Student: How can a small binder grip a mostly helical surface where aromatic rings, charged side chains and bare glycine backbone lie close together? The target is a carboxymuconolactone decarboxylase family protein from an unclassified Paenibacillus.

Target sequence: METRFIMGKVFPKGYAAVGNLYKVATESSIEMTLQELMYIRASQINKCAFCIDGHTKKARAYGETEQRIYALSAWEDSNLFTEKEKAALALTESITLINKEQLPDSVYREVEKHFSQEEIAELIMAAIMINTFNRVAIATRLIP

Starting binder: SIEEMKKALLEAAEKQGATSMEEAKKIAKEVLKAYLGKDDDEKALRRLMNAFHLERMMNGKGFK

Folding the sequences together gives this model.
């Protein structure tokens, strides 16, 4: 399998817009550890190997454990994640799999227990941001 | 400023051939020490590491 092209070289203006979304999302009030869990989980669902590789390595650099990364695909059935983390992960899965159930009220209400409305907006945009990068990486066949 | 530190990090990483998050973290701490006199500003460190990650992604490059 070979990379098709590098988006930053072929369409720099378009890819720069995605870069700005990355900056805004990662500089939000949401803890970086939680953000990286969201990014890994979305990348697993979308099967983006390039983004899984980058975000797992980044999460490890911030002190994330291998055991939590290994368990992330089964986060619901685990005590390794806090209720706040699980709420954000459920939101991430709903945003990523938007065509299944959209964003159910039950998921949204659980997020409201742990996050302010401003923080919820930040979580939503972080989930959208990673899905955007996943799609670019997959469409251009970026390789880890 | 944080933007000056981001530039310094990216330049040093290119000059040293750093391609891993661990290597980038070492350089980022050196940059923090040079600019702030300390390397333990976690918020600044995260911004520098995010800048390194973004630069790699924008150029279609992974990590070692």
């Amino acid at each position: 399998m070979e990379t098709r092209f590098i988006m930053g070289k072929v369409f720099p203006k378009g890819y720069a817009a995605v870069g700005n979304l990355y900056k805004v999302a990662t500089e939000s009030s949401i803890e970086m550890t939680l953000q990286e869990l969201m990014y890994i989980r979305a990348s697993q669902i979308n099967k983006c190997a390039f983004c899984i590789d980058g975000h797992t390595k980044k999460a490890r650099a911030y002190g994330e454990t291998e055991q939590r990364i290994y368990a992330l695909s089964a986060w619901e059935d685990s005590n390794l994640f806090t209720e706040k983390e699980k709420a954000a992960l459920a939101l991430t899965e709903s945003i990523t799999l938007i065509n299944k159930e959209q964003l159910p009220d039950s998921v949204y209400r659980e997020v409201e227990k742990h996050f302010s409305q401003e923080e919820i907006a930040e979580l939503i945009m972080a989930a959208i941001m990673i899905n955007t990068f996943n799609r670019v990486a997959i469409a251009t066949r970026l390789i880890p | 400023s944080i933007e000056e530190m981001k530039k310094a990090l990216l330049e040093a990483a290119e000059k040293q051939g750093a391609t891993s998050m661990e290597e980038a973290k070492k350089i980022a701490k050196e940059v923090l020490k040079a600019y702030l006199g300390k390397d333990d500003d976690e918020k600044a460190l995260r911004r520098l590491m995010n800048a390194f990650h973004l630069e790699r992604m924008m150029n279609g490059k992974g990590f070692k």

Tutor: It has to cover nonpolar surface without burying charges unpartnered. The 64-residue starting binder has no reliable placement on the target. All structures and outcomes here are computed predictions, not measurements.

Student: What does Gly60Leu do in the binder's tail?

Tutor: It is predicted to diminish binding. Neither version settles into a credible complex, so contacts offer no explanation. The starting design remains the incumbent, our best so far.

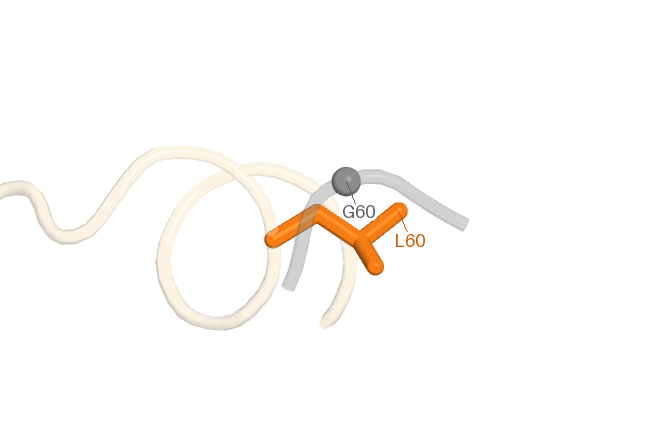
Gly60Leu, with the old binder overlaid on the new pose and no target residue near enough to draw; close-ups show old side chains in gray, new ones in orange and target residues in blue. Here and below, any dashes link polar atoms that lie close in one sampled model; the text follows the consensus of the predictions, so the two can differ.

Student: And His53Phe, in the third helix?

Tutor: Predicted affinity increases. A defined pose emerges, with Phe53 against the target's Tyr22, Gly54, His55 and Lys58. Glycine leaves a helix's backbone exposed, and a flat, nonpolar ring probably covers that spot better than polar histidine. This mutant becomes the incumbent.

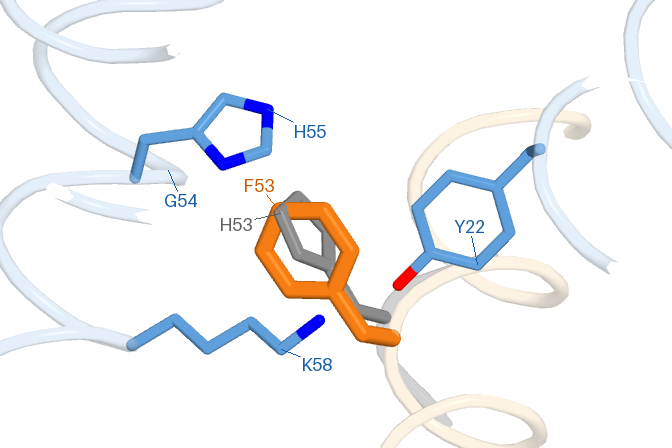
His53Phe with target Tyr22, Gly54, His55 and Lys58.

Student: What about Met49His + Phe52Trp in the same helix?

Tutor: The pair is predicted to boost binding greatly. Met49 only grazes target Tyr62, whereas His49 rests against it and forms a hydrogen bond. Position 52 has no lasting target contact with either ring. Elsewhere, binder Leu54 shifts from target Gly19 to Lys23, binder Met58 gains target Tyr22 as Phe53 leaves it, and binder Arg46 loses a hydrogen bond to target Thr26's backbone. His49 is the likelier contributor, but it isn't tested alone. Both mutations are kept.

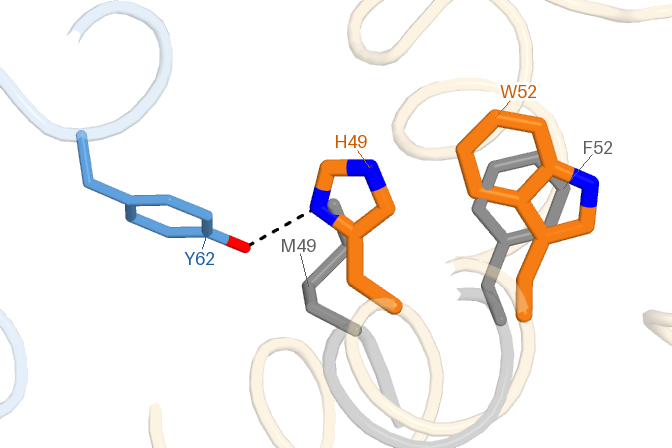
Met49His + Phe52Trp with target Tyr62.

Student: How does Met57Leu + Lys61His fare, in that helix and the tail?

Tutor: It scores far below the incumbent. Binder Met57 reaches target Phe50, Cys51 and Phe133; leucine keeps the rings but loses the cysteine, perhaps because it is shorter and branched. Position 61 just brushes target Phe50 either way. Binder Leu54 and Met58 also give up their recently gained contacts. Neither mutation stays.

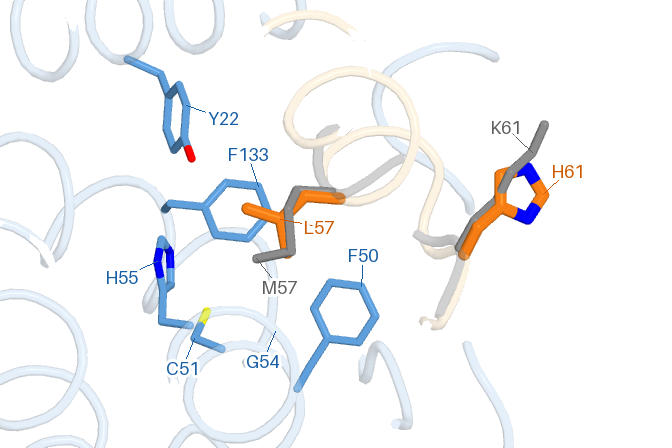
Met57Leu + Lys61His with target Tyr22, Phe50, Cys51, Gly54, His55 and Phe133.

Student: Leu32Ile + Asp41Ser + Lys61Glu?

Tutor: Predicted affinity decreases sharply, and the pose becomes unreliable. In the incumbent, Leu32 in the second helix and Asp41 in a loop make no persistent target contact, and Lys61 hardly any. The contacts don't explain this loss, and all three are discarded.

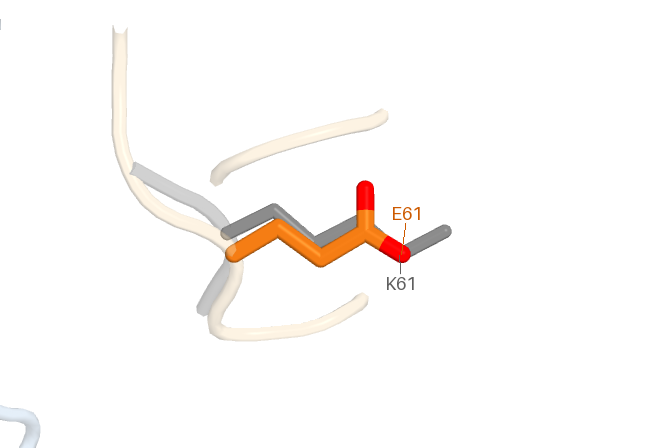
Lys61Glu, with no target residue near enough to draw.

Student: And Lys61Glu alone?

Tutor: It is predicted to be deleterious, though less so than the triple. Glutamate skims target Phe50 just as lysine does, but the third helix rearranges its contacts: binder Met58 loses target Gly19 and Tyr22, while binder Asn50 and Phe53 take up Tyr22. Why a peripheral charge reversal does this is unclear. The incumbent stands.

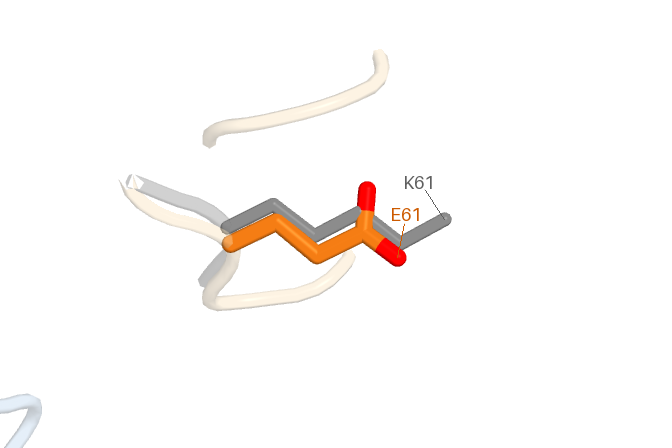
Lys61Glu as a single mutation, with no target residue in drawing range.

Student: What happens with Lys6His + Phe53Trp + Lys64Tyr?

Tutor: The mutant scores far below the incumbent, with no dependable pose. Lys6, in the first helix, sits near the like-charged target Lys23, and terminal Lys64 only grazes target Lys57, so neither looks like an anchor. Tryptophan may be too bulky for Phe53's place over target Gly54, although three simultaneous changes leave that uncertain. None is kept.

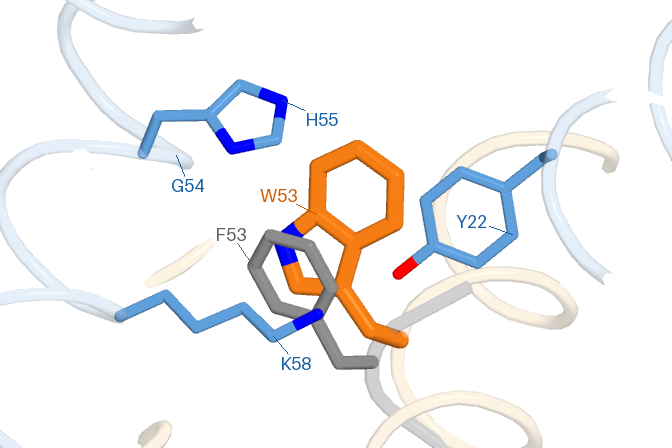
Phe53Trp with target Tyr22, Gly54, His55 and Lys58.

Student: Met21Leu + Phe63Gly, in the second helix and the tail?

Tutor: They are predicted to diminish binding severely, and no convincing complex remains. Binder Met21 lies against target Lys58 and Ala61, while Phe63 covers target Gly54 and hydrogen-bonds through its backbone to target Lys57. Glycine removes that ring and probably loosens the tail, though the leucine may share the blame. Both are dropped.

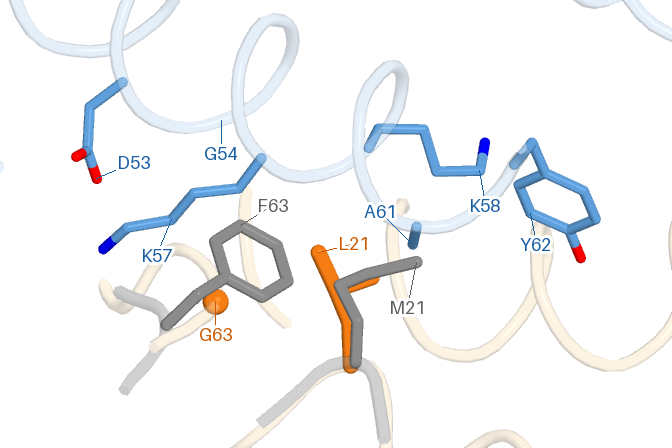
Met21Leu + Phe63Gly with target Asp53, Gly54, Lys57, Lys58, Ala61 and Tyr62.

Student: What does Phe53Asn do?

Tutor: Predicted affinity decreases steeply. This single change is enough to lose the defined pose. A small polar amide presumably cannot replace the broad nonpolar face that phenylalanine presents to target Gly54, His55 and Lys58. Phe53 stays.

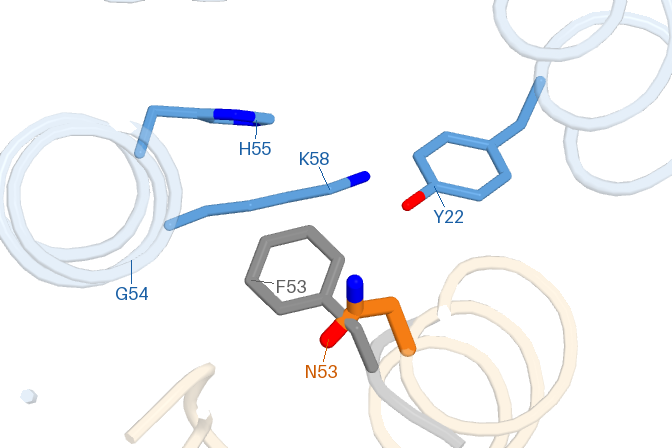
Phe53Asn with target Tyr22, Gly54, His55 and Lys58.

Student: And Phe63Leu?

Tutor: It is predicted to be strongly deleterious. Leucine still touches target Gly54, keeps the backbone hydrogen bond to target Lys57 and even leans on that lysine. However, binder Asn50 loses its hydrogen bond to target Thr26, and binder Leu54 and Met58 lose target Lys23 and Tyr22, respectively. New contacts, including a salt bridge from binder Glu3 to Lys23, don't compensate. The flat ring may help seat the whole binder, so Phe63 remains.

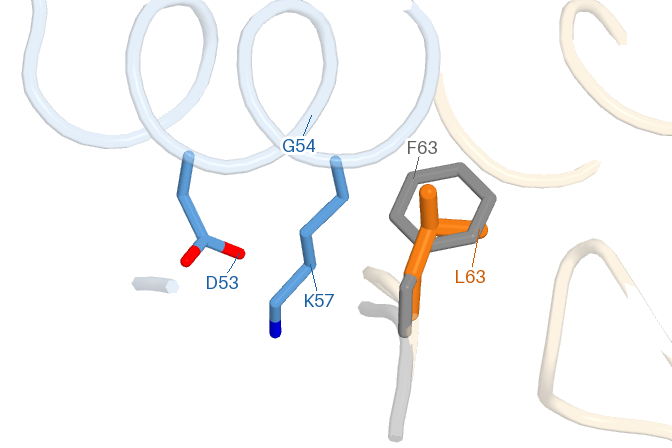
Phe63Leu with target Asp53, Gly54 and Lys57.

Student: What about Met58Gly + Lys64Asp?

Tutor: That scores far below the incumbent and has no trustworthy pose. Binder Met58, late in the third helix, nestles among target Tyr15, Val18, Gly19, Tyr22 and Phe133, with a backbone hydrogen bond to Tyr15. Glycine would empty that space and weaken the helix. This seems more consequential than changing the marginal Lys64, but the two aren't separated. Neither is retained.

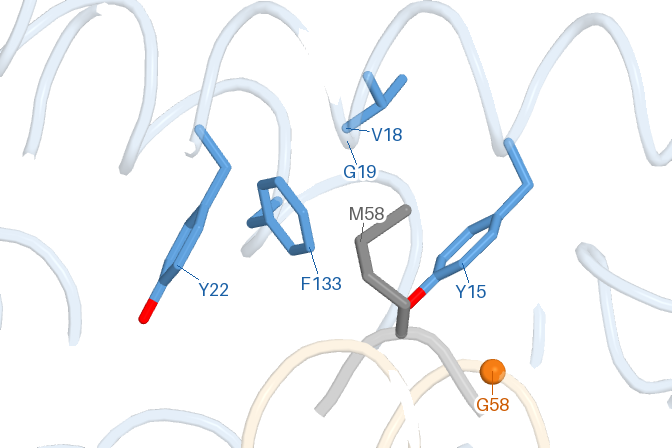
Met58Gly with target Tyr15, Val18, Gly19, Tyr22 and Phe133.

Student: How does Arg47Leu + Glu55Gln + Lys61Glu fare?

Tutor: The combination is predicted to be beneficial. Arg47, in the third helix, forms a salt bridge with target Glu27 but also sits near the positive target Lys23. Leucine removes that repulsion and rests against Glu27, which now pairs with binder Lys6. Binder Met57 gains target Tyr22, while Met58 loses target Val18. Position 55 still has no regular target contact, and position 61 still hardly any.

Relieving the repulsion while replacing the salt bridge is a plausible explanation, though unproven. All three enter the incumbent, including Lys61Glu, which scores lower when made alone.

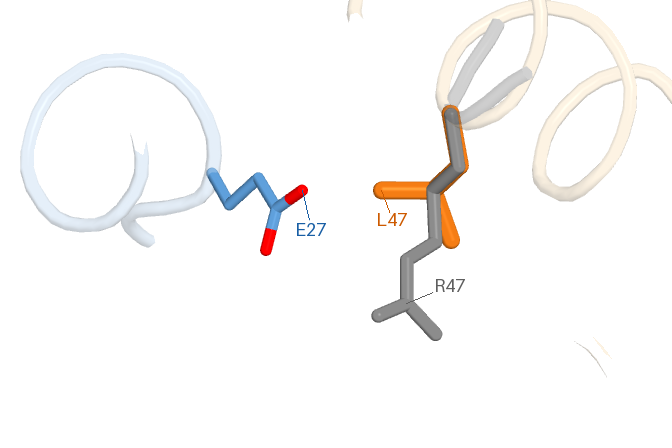
Arg47Leu with target Glu27.

Student: Then Leu47Phe + Glu61Val?

Tutor: Predicted affinity decreases greatly. Phenylalanine still meets target Glu27, and valine, like glutamate, only brushes target Phe50. Yet the salt bridge from binder Lys6 to Glu27 disappears, as do binder Asn50's hydrogen bond to target Thr26 and Met57's contact with target Tyr22. The larger ring may nudge the helix out of place, though valine could contribute. The incumbent is unchanged.

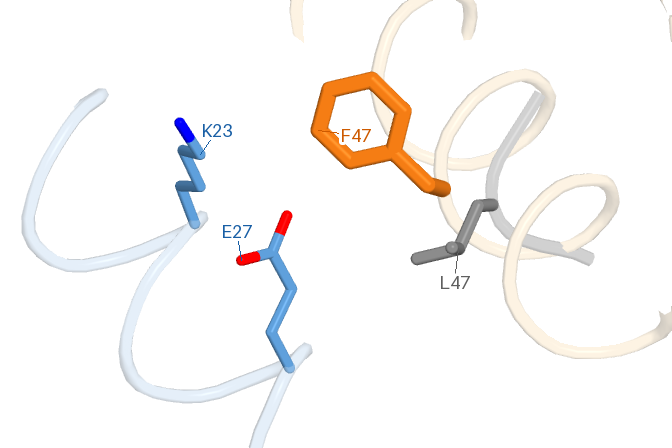
Leu47Phe with target Lys23 and Glu27.

Student: Arg46Tyr + Leu47Lys + Met57Lys, all in the third helix?

Tutor: This is predicted to diminish binding. Tyr46 keeps arginine's contacts with target Met32 and Tyr62 and adds a hydrogen bond to target Glu36, while Lys47 still touches target Glu27. The binder's new Lys57 hydrogen-bonds to target His55 and retains Phe133, but loses methionine's contacts with Tyr22, Phe50 and Cys51. Binder Met58 also loses its hydrogen bond to target Tyr15. The added polar contacts probably cannot repay the lost packing, and none of the three is kept.

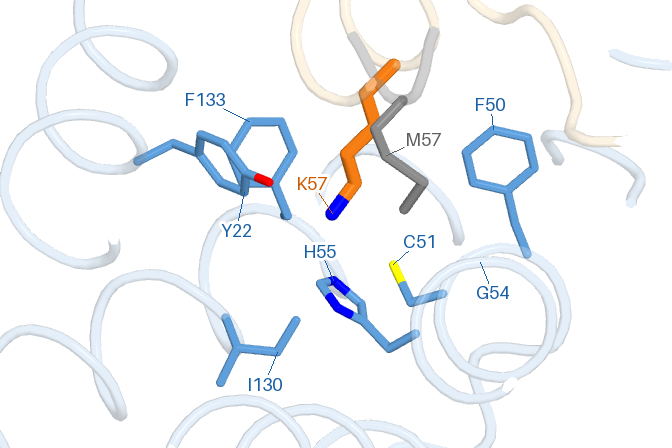
Met57Lys with target Tyr22, Phe50, Cys51, Gly54, His55, Ile130 and Phe133.

Student: What does Asn50Glu + Met58Glu do?

Tutor: It is predicted to be highly deleterious, leaving no reliable pose. Binder Asn50 hydrogen-bonds to target Thr26 and Lys58, and glutamate is longer and cannot donate such a bond. At binder position 58, a carboxylate would have to shed water to sit among the target's aromatic rings. Either could account for the loss, and both are discarded.

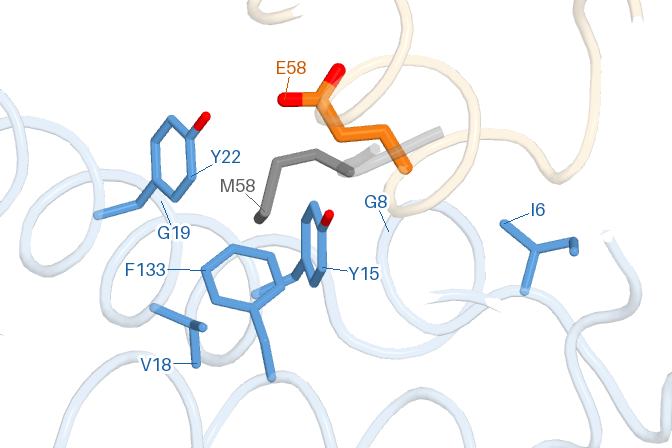
Met58Glu with target Ile6, Gly8, Tyr15, Val18, Gly19, Tyr22 and Phe133.

Student: And His49Tyr + Phe53Leu?

Tutor: The mutant scores far below the incumbent, and its placement is uncertain. Tyrosine may be too long to reproduce His49's hydrogen bond with target Tyr62, while leucine lacks Phe53's flat face for target Gly54 and His55. Their effects can't be separated, and neither is adopted.

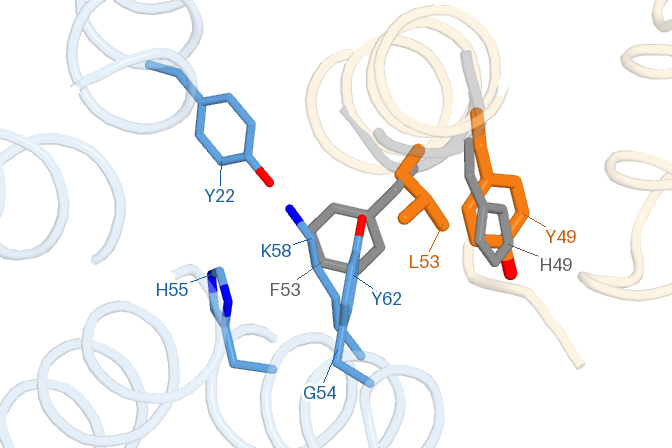
His49Tyr + Phe53Leu with target Tyr22, Gly54, His55, Lys58 and Tyr62.

Student: Which design comes out best overall?

Tutor: The one carrying Arg47Leu + Met49His + Phe52Trp + His53Phe + Glu55Gln + Lys61Glu. It scores far above the start and has a confidently predicted interface.

Final binder: SIEEMKKALLEAAEKQGATSMEEAKKIAKEVLKAYLGKDDDEKALRLLHNAWFLQRMMNGEGFK

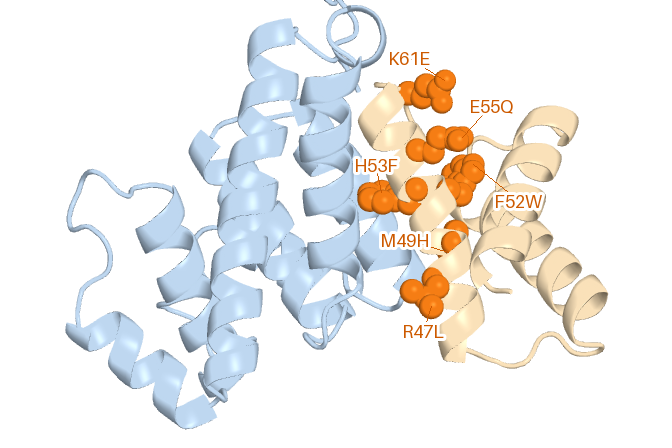
The final complex, with the target in pale blue, the binder in pale orange and side chains that differ from the start as orange spheres.

Student: So what does this target want from a binder?

Tutor: The predictions favor a helix that presents a nonpolar core with polar contacts alongside. The clearest evidence is for two binder phenylalanines: Phe53 over target Gly54, His55 and Lys58, and Phe63 in the tail against target Gly54 and Lys57. Flexible methionines at binder positions 57 and 58 appear to suit the patch formed by target Tyr15, Tyr22, Phe50 and Phe133, though they are only replaced in combinations. Binder Leu54 and Met21 extend the packing.

Around that core, the favored design pairs binder His49 and Arg46 with target Tyr62, and binder Asn50 with target Thr26 and Lys58. A neutral, medium-sized Leu47 lies beside target Glu27, which takes its salt bridge from binder Lys6.

The predictions argue against a polar residue at binder position 53, losing the ring at 63 and, less directly, shortening or charging the methionines or enlarging position 47. An added hydrogen bond or salt bridge does not ensure better predicted binding when existing contacts are lost along the way.